# Binder replacements against a CheC domain protein

The target is a CheC domain protein from Eubacteriales.

Target sequence: MKVDYINPILIASSKIIKALLQEDITLGRLSLLDSHNLKDSVAIILWMTGDFDGRFIFAIKRNVALQIASAMMGERITELNDMAKSAVAEMATIILGRTGIIFSERGIDVKISYPTLVEGDSVYISTLNPRKRSIINIPLIMSRGNVIDIKIESGDLIRE

Starting minibinder sequence: MKELDYPLPGGKELIIRNYDDGYTQIALYDPKTDSEDSIAFKFTEDGQTPEEILKIYLDLNAQ

In silico complex, binder last:
């Protein structure tokens, strides 16, 4: 994956998290993964296709997802119901939408999928191409140590 | 301020600048246009050194 695509995602994430959650972010340790097991988590999965092909995964602990939903909806949310899930998925969609605008300004044209949400006590994520070990994990750290992990893997959606 | 510069395939340069106030800037410099695409973040105390960040980016770009 060209590293050219990383800064636009960080710029968009910082802007949208500030706008929607009134949070400034600090980065945690960047890492390259071939797999990740998420405990008690929500994963929001989106795809970009076009001049950049890639899978984006927003990985969020369930209790953090409730706090995100509460901030976006302006009321205390204590259950990860359909409305709370929709709010978290909308945030991910808005971040990638802003990313796509930044890409377009740089002559990079992409289409962004609808989000897919997966939740569970254990969610396993692995590389799409078993010959590559390049999911970049970018922890976005907010107040109280709350984290949104952005996992990015570029690659051909048809081939491995 | 500490700065690491590394040339990338294709002629751009990856620049990592670590400032005394705890911010790290990650920049892509294009000498063909004399332009720079950058963002700065504060990392946690258990974050990464500029050398560690450089290695992650180089390993990613090599794939």
């Amino acid at each position: 994956m060209k590293v050219d695509y990383i800064n636009p995602i960080l710029i968009a994430s910082s802007k949208i998290i500030k706008a929607l959650l009134q949070e400034d972010i600090t980065l945690g340790r960047l890492s390259l993964l071939d797999s990740h097991n998420l405990k008690d988590s929500v994963a929001i999965i989106l795809w970009m296709t076009g001049d950049f092909d890639g899978r984006f995964i927003f990985a969020i602990k369930r209790n953090v997802a409730l706090q995100i939903a509460s901030a976006m909806m302006g009321e205390r949310i204590t259950e990860l119901n359909d409305m709370a899930k929709s709010a978290v998925a909308e945030m991910a969609t808005i971040i990638l939408g802003r990313t796509g605008i930044i890409f377009s300004e740089r002559g990079i044209d992409v289409k962004i999928s609808y989000p897919t949400l997966v939740e569970g006590d254990s969610v396993y994520i692995s590389t799409l191409n078993p010959r590559k070990r390049s999911i970049i994990n970018i922890p976005l750290i907010m107040s109280r140590g709350n984290v949104i992990d952005i996992k990015i893997e570029s690659g051909d959606l048809i081939r491995e | 301020m500490k700065e690491l510069d590394y040339p990338l395939p294709g002629g751009k340069e990856l620049i990592i600048r670590n400032y005394d106030d705890g911010y790290t800037q990650i920049a892509l410099y294009d000498p063909k246009t004399d332009s720079e695409d950058s963002i700065a973040f504060k990392f946690t105390e258990d974050g990464q050194t500029p050398e560690e960040i450089l290695k992650i980016y180089l390993d990613l770009n090599a794939q």

All structures and outcomes here come from computational prediction, and no binding has been measured.

## Trial 1: Asp37 to Tyr and Gln48 to Ser

Problem: The starting design is the first template, meaning the best design so far. What happens when its Asp37 becomes Tyr and its Gln48 becomes Ser?

Solution: The variant scores below the template and cannot be placed reliably on the target. Asp37, in the binder's fourth strand, forms a salt bridge with target Arg106, while the loop residue Gln48 lies against target Arg29 and hydrogen-bonds to the backbone of Leu30. Tyrosine lacks the charge and serine the reach, so either could be responsible.

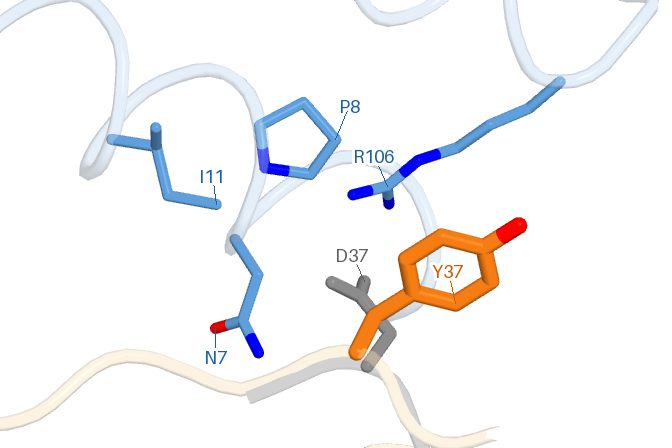
Asp37 to Tyr, overlaid on the template's pose near target Asn7 and Arg106, with the old side chain gray, the new one orange and target residues blue. Dashes in these pictures mark polar contacts in a single prediction; the discussion ignores those that don't recur across predictions.

## Trial 2: Lys42 to Arg and Gln63 to Glu

Problem: How does the binder fare with Lys42 to Arg in the fourth strand and Gln63 to Glu at its C-terminus?

Solution: The pair is expected to hurt, and the binding position becomes uncertain. In the template, Lys42 pairs backbone to backbone with target Leu27, and Gln63 hydrogen-bonds to target Ser134 and the backbone of Arg133. Arginine keeps lysine's charge, whereas glutamate adds a new one, but this trial cannot separate their effects.

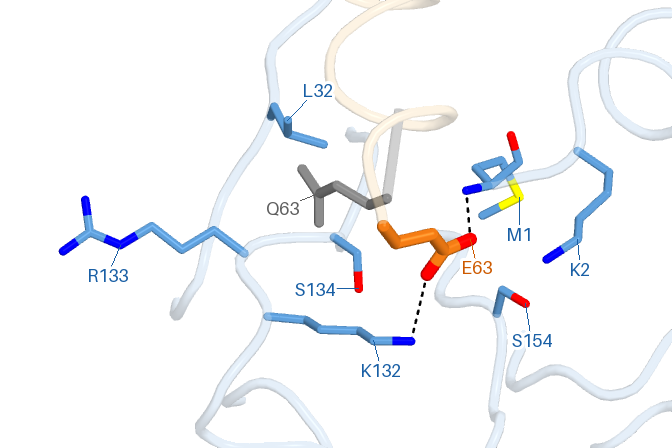
Gln63 to Glu, near target Lys132, Arg133 and Ser134.

## Trial 3: Gln63 to Glu

Problem: What does Gln63 to Glu do alone?

Solution: It scores below the template. Glu63 rests against target Arg133 and bonds to the backbone of Ser134, but the bond to the Arg133 backbone disappears, as does the one from binder Asn61 to target Val3. Glutamate's side chain cannot donate a hydrogen bond as glutamine's can, which may explain the cost. A pose survives here, suggesting that Arg42 contributes to the uncertainty in trial 2.

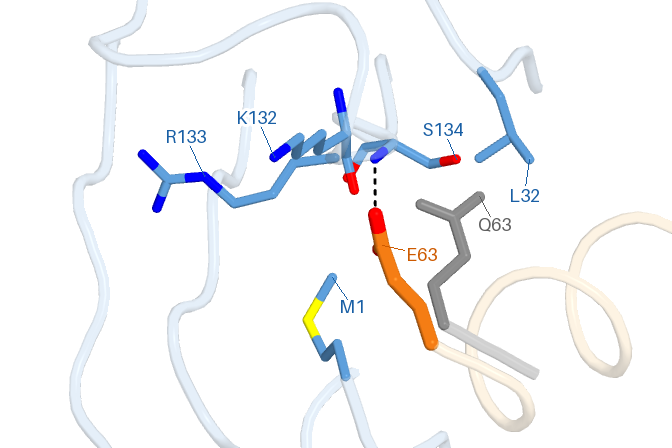
Gln63 to Glu, beside target Arg133 and Ser134.

## Trial 4: Leu28 to Arg and Ile39 to Glu

Problem: What follows from putting charges on the third and fourth strands, with Leu28 to Arg and Ile39 to Glu?

Solution: Together they are expected to hurt. Leu28 lies against target Val3 and Asp4, whereas Arg28 ends up beside the like charge of target Arg106. Ile39 covers target Asn7, Leu10 and Ile11, but Glu39 only grazes Ile11 and Lys15. The salt bridge from binder Lys12 to target Asp4 also goes. Repulsion and lost hydrophobic contact are both plausible causes.

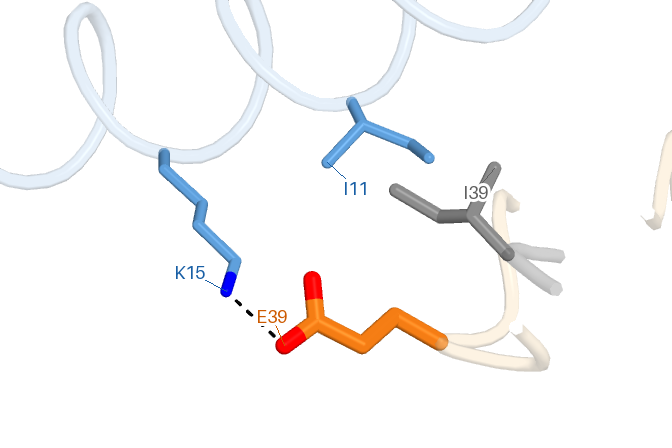
Ile39 to Glu near target Ile11 and Lys15, with the old binder overlaid on the new pose.

## Trial 5: Phe43 to Gln

Problem: What is the effect of Phe43 to Gln, in the loop after the fourth strand?

Solution: The variant scores about level with the template, which is retained. Phe43 leans on target Leu27, while Gln43 just brushes Thr26 and Leu27. Elsewhere, binder Ile56 gains contact with target Ile136, and the salt bridges to target Asp4 and Arg29 are lost. The aromatic ring appears dispensable.

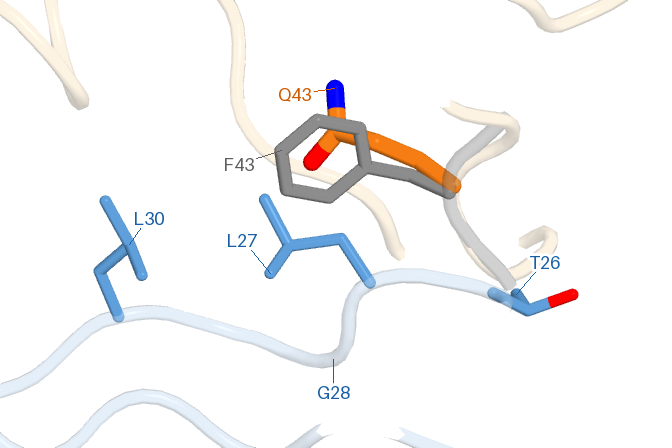
Phe43 to Gln, near target Thr26 and Leu27.

## Trial 6: Leu60 to Ile

Problem: Does it matter if Leu60, in the binder's helix, becomes its isomer Ile?

Solution: This replacement is expected to hurt greatly, leaving no dependable pose. Leu60 nestles among target Met1, Ile6, Leu32 and Ile136. Isoleucine is similarly hydrophobic but branches next to the backbone, so it probably fits this patch, or the helix, less well.

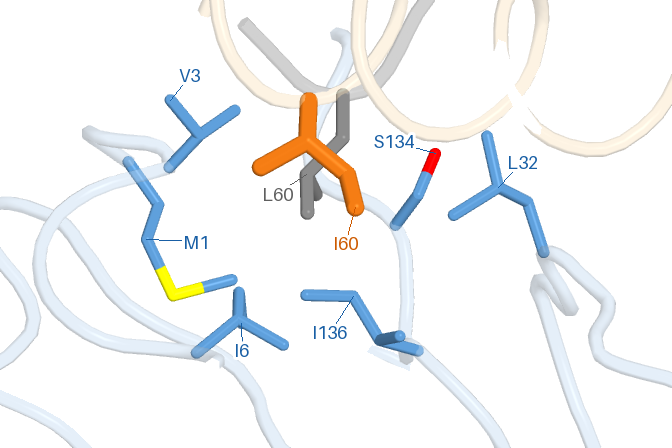
Leu60 to Ile, among target Met1, Ile6, Leu32 and Ile136.

## Trial 7: Ala27 to His and Leu60 to Gln

Problem: What comes of combining Ala27 to His, in the third strand, with Leu60 to Gln?

Solution: The result scores far below the template, with its placement unresolved. Binder Ala27 has only a glancing contact with target Asn7, and histidine adds bulk there. Gln60 would bring a polar amide to the hydrophobic patch that leucine fills. That could be enough to explain the drop, though His27 may contribute.

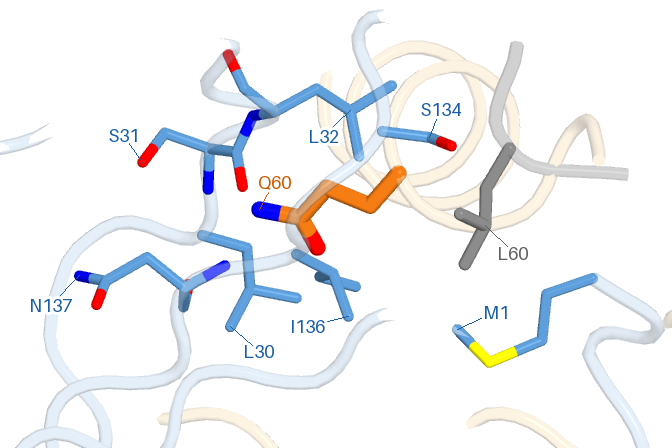
Leu60 to Gln, overlaid on the template's pose near target Leu32 and Ile136.

## Trial 8: Lys12 to Ser and Tyr57 to Lys

Problem: How do Lys12 to Ser, in the second strand, and Tyr57 to Lys, in the helix, affect the design?

Solution: They are expected to hurt badly, and no trustworthy complex emerges. Serine cannot keep Lys12's salt bridge with target Asp4. Lysine at position 57 puts a charge where tyrosine's ring covers target Val3 and Ile6. Either change could loosen the hold on the target's N-terminal region.

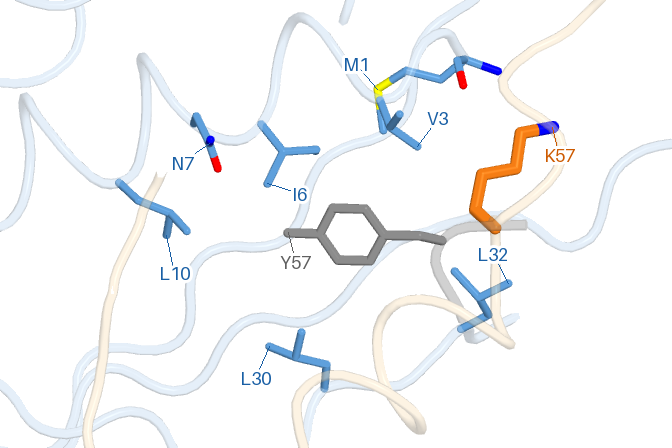
Tyr57 to Lys, overlaid on the template's pose near target Val3 and Ile6.

## Trial 9: Ile39 to Val and Gln48 to Glu

Problem: Where do Ile39 to Val and Gln48 to Glu leave the binder?

Solution: It scores far below the template and has no clear position on the target. Valine is shorter than Ile39 and may cover target Leu10 and Ile11 less fully. Glutamate might seem suited to nearby target Arg29, but it lacks the amide with which Gln48 likely donates a bond to the Leu30 backbone. Neither effect is isolated.

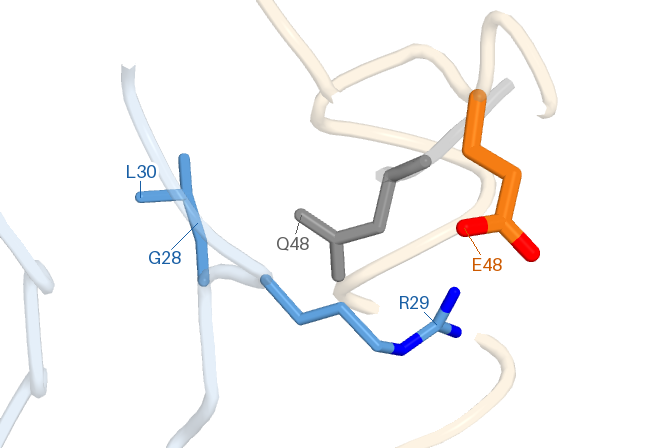
Gln48 to Glu, overlaid on the template's pose near target Arg29 and Leu30.

## Trial 10: Thr44 to Asn and Gln48 to Glu

Problem: What if Gln48 to Glu is instead paired with Thr44 to Asn, in the same loop?

Solution: A large drop below the template follows, again without a reliable pose. Thr44 pairs its backbone with target Leu27 and touches Ile141, a contact that the more polar asparagine may make poorly. Glu48 is shared with trial 9, which makes it a suspect without proving the case.

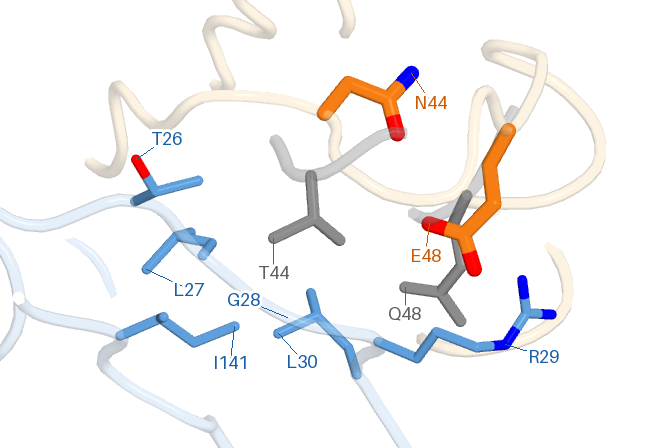
Thr44 to Asn and Gln48 to Glu, overlaid on the template's pose near target Leu27, Arg29, Leu30 and Ile141.

## Trial 11: Phe43 to Lys and Gln48 to Leu

Problem: How does this loop respond to Phe43 to Lys together with Gln48 to Leu?

Solution: The combination is expected to hurt severely, and the model cannot settle on a complex. Lys43 would set a charge where the ring meets target Leu27, and leucine's side chain cannot hydrogen-bond to target Leu30. Since position 43 accepts glutamine, losing the ring seems a less likely cause than adding the charge or removing Gln48.

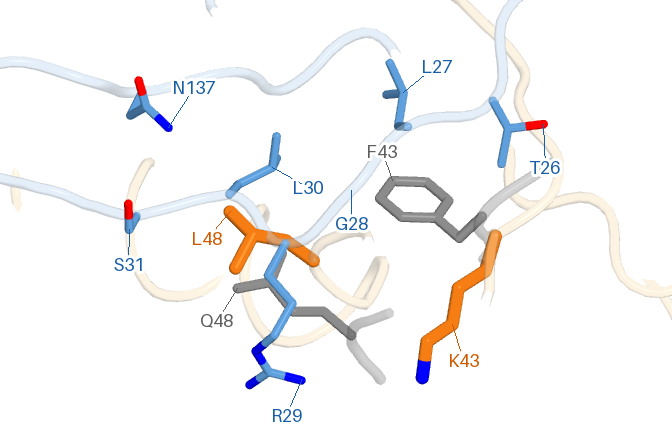
Phe43 to Lys and Gln48 to Leu, overlaid on the template's pose near target Leu27, Arg29 and Leu30.

## Trial 12: Asp37 to Trp

Problem: What does Asp37 to Trp do as a single replacement?

Solution: It scores far below the template, and the docking becomes unreliable. Asp37 pairs with target Arg106 while its backbone bonds to Asn7. Tryptophan removes the charge and adds a large ring. As with tyrosine in trial 1, the lost salt bridge, crowding or both may be responsible.

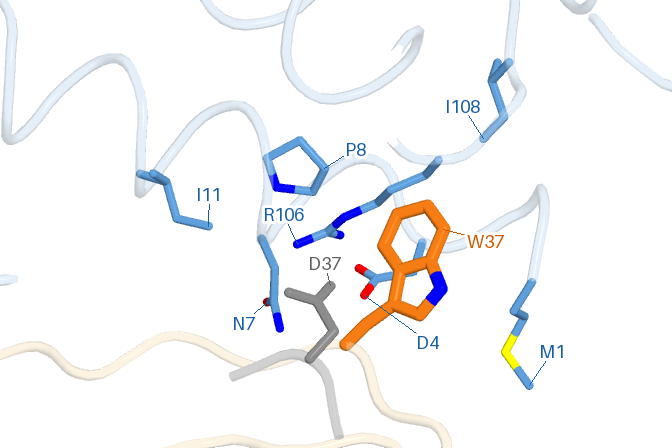
Asp37 to Trp, near target Asn7, Ile11 and Arg106.

## Trial 13: Asn61 to Ile

Problem: What happens with Asn61 to Ile, near the end of the helix?

Solution: This replacement is expected to help, and the variant becomes the template. Asn61 touches target Val3 and bonds to its backbone. Ile61 keeps the Val3 contact and uses its own backbone to bond to target Lys2. Binder Leu60 shifts from target Met1 to Val3, and Gln63 gains a bond to target Lys132. A fuller hydrophobic surround for Val3 plausibly explains the gain.

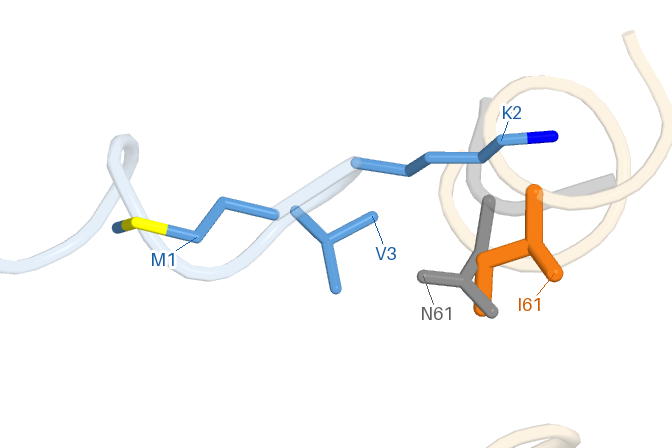
Asn61 to Ile, beside target Met1, Lys2 and Val3.

## Trial 14: Lys42 to Ser and Phe43 to Trp

Problem: With Ile61 in place, what is the effect of Lys42 to Ser and Phe43 to Trp?

Solution: The variant scores far below the template and lacks a credible pose. Both residues it replaces meet target Leu27, Lys42 through its backbone and Phe43 through its ring. Serine might hold the strand less steadily, or tryptophan might crowd the site, but the contacts do not decide between them.

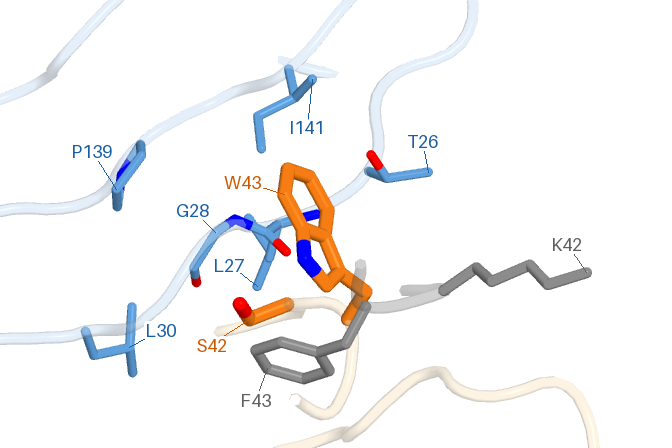
Lys42 to Ser and Phe43 to Trp, overlaid on the template's pose near target Thr26 and Leu27.

## Trial 15: Ile26 to Leu and Phe43 to Gln

Problem: How does Ile26 to Leu, in the third strand, work alongside Phe43 to Gln?

Solution: The pair scores above the template, and both replacements are carried forward. Leu26 keeps the backbone bond to target Asn7 and now also packs against that residue. Gln43 again only skims target Thr26 and Leu27, and the binder's loop loses its contact with target Ile141 and a bond to Arg29. Gln43 makes little difference in trial 5, which hints at Leu26 as the source of the gain, but Leu26 is not tested alone.

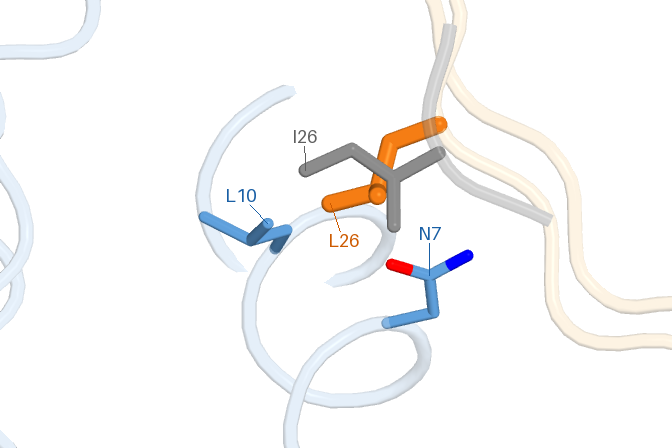
Ile26 to Leu, near target Asn7 and Leu10.

## Trial 16: Lys42 to Asn

Problem: On this template, what does Lys42 to Asn do?

Solution: It is expected to hurt greatly, and the binder can no longer be positioned with confidence. Lys42 bonds to target Leu27 through backbone atoms that asparagine also has, so the contacts do not explain the result. Every variant that changes this position loses a reliable pose, even with arginine, so charge alone seems an incomplete explanation.

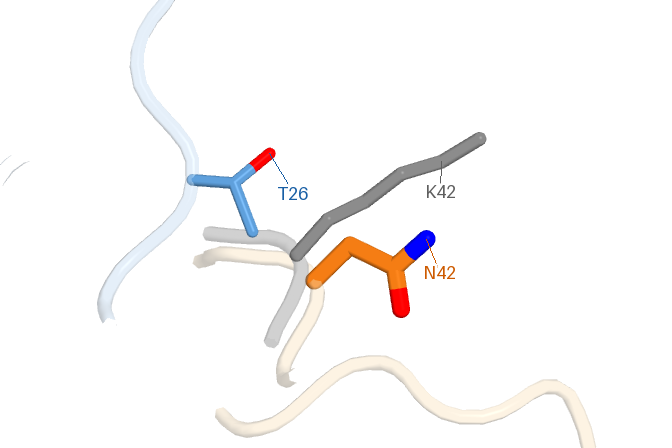
Lys42 to Asn, beside target Thr26.

## Trial 17: Ile61 to Asn

Problem: What happens when Ile61 returns to Asn, with Leu26 and Gln43 present?

Solution: The reversal scores far below the template. Ile61 engages target Lys2 and Val3, whereas Asn61 now contacts Met1 and bonds to its backbone. Binder Lys12 loses its salt bridge with target Asp4, and Leu26 no longer packs against target Asn7. In line with trial 13, isoleucine seems to help seat the target's N-terminal region.

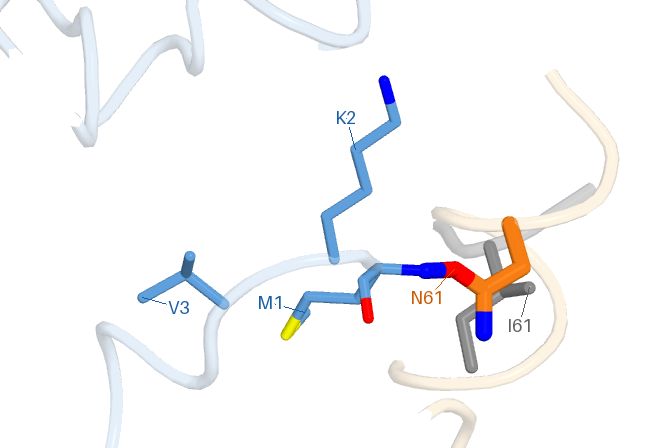
Ile61 to Asn, near target Met1, Lys2 and Val3.

## Trial 18: Leu28 to Arg and Lys42 to Ser

Problem: What results from Leu28 to Arg combined with Lys42 to Ser?

Solution: These replacements are expected to hurt badly, leaving the complex ill-defined. Leu28 rests on target Asp4, and arginine here could approach target Arg106, as in trial 4. Ser42 alters the residue that pairs with target Leu27. Each also appears in another lower-scoring pair, so their shares remain unknown.

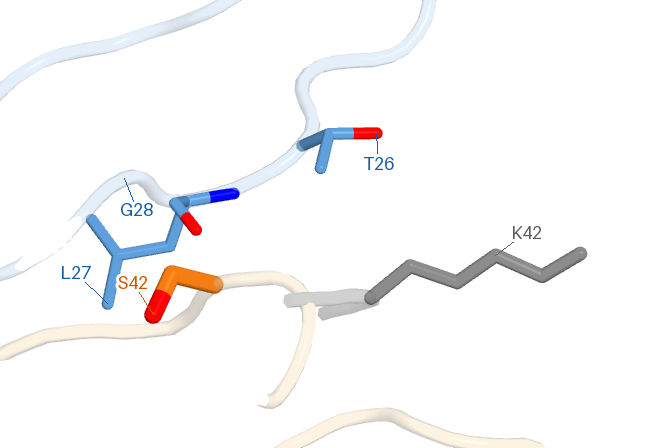
Lys42 to Ser, overlaid on the template's pose near target Thr26, Leu27 and Gly28.

## Trial 19: Leu60 to Thr

Problem: How does the helix take Leu60 to Thr?

Solution: The variant scores far below the template, with no convincing pose. Leu60 now sits among target Val3, Leu32, Ser134, Ile136 and Leu157. Threonine is shorter, more polar and, like isoleucine, branched next to the backbone. Taken with the isoleucine and glutamine variants, this suggests that the site needs leucine's shape as well as its hydrophobicity.

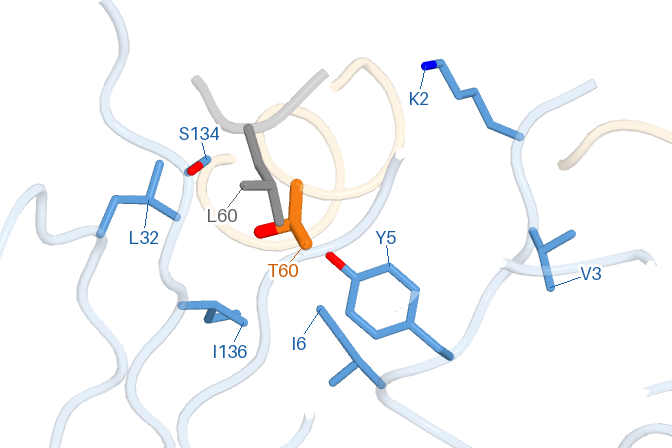
Leu60 to Thr, among target Val3, Leu32, Ser134 and Ile136.

## What this target wants from a binder

The best design is the template from trial 15, carrying Ile26 to Leu, Phe43 to Gln and Asn61 to Ile. It scores far above the starting design, and its interface is predicted with confidence.

Final sequence: MKELDYPLPGGKELIIRNYDDGYTQLALYDPKTDSEDSIAFKQTEDGQTPEEILKIYLDLIAQ

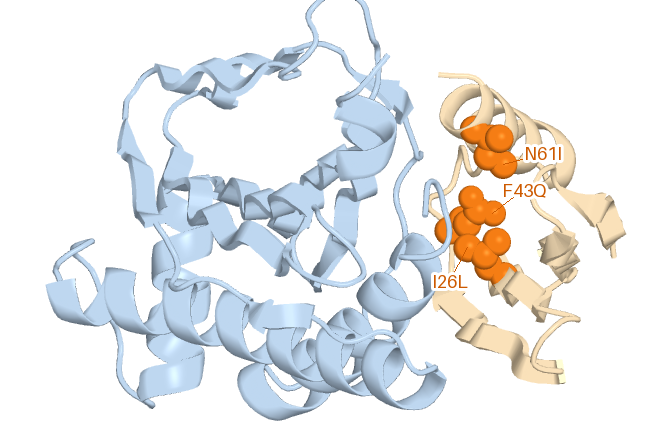
The final complex, with the target pale blue, the binder pale orange and the side chains that differ from the start as orange spheres.

The predictions favor a hydrophobic helix face, with Leu60 in the patch around target Leu32 and Ile136, and Ile61 against target Val3. Binder Ile56 and Tyr57 extend this face over target Leu30 and Ile6. On the strands, the favored design has Ile39 over target Leu10 and Ile11, Phe41 on Leu27 and Leu26 against Asn7.

Around these contacts, the predictions favor keeping the salt bridges from binder Lys12, Asp37 and Glu52 to target Asp4, Arg106 and Arg29, respectively, along with the backbone pairing of Lys42 and Thr44 with target Leu27. Glutamine is preferred at positions 48 and 63, where it bonds to the target's backbone, and is acceptable at 43.

On the evidence of single replacements, the predictions disfavor isoleucine or threonine at 60, tryptophan at 37, asparagine at 42 or 61, and glutamate at 63. Paired replacements argue more tentatively against changing Gln48 or placing charges at 28, 39 and 57.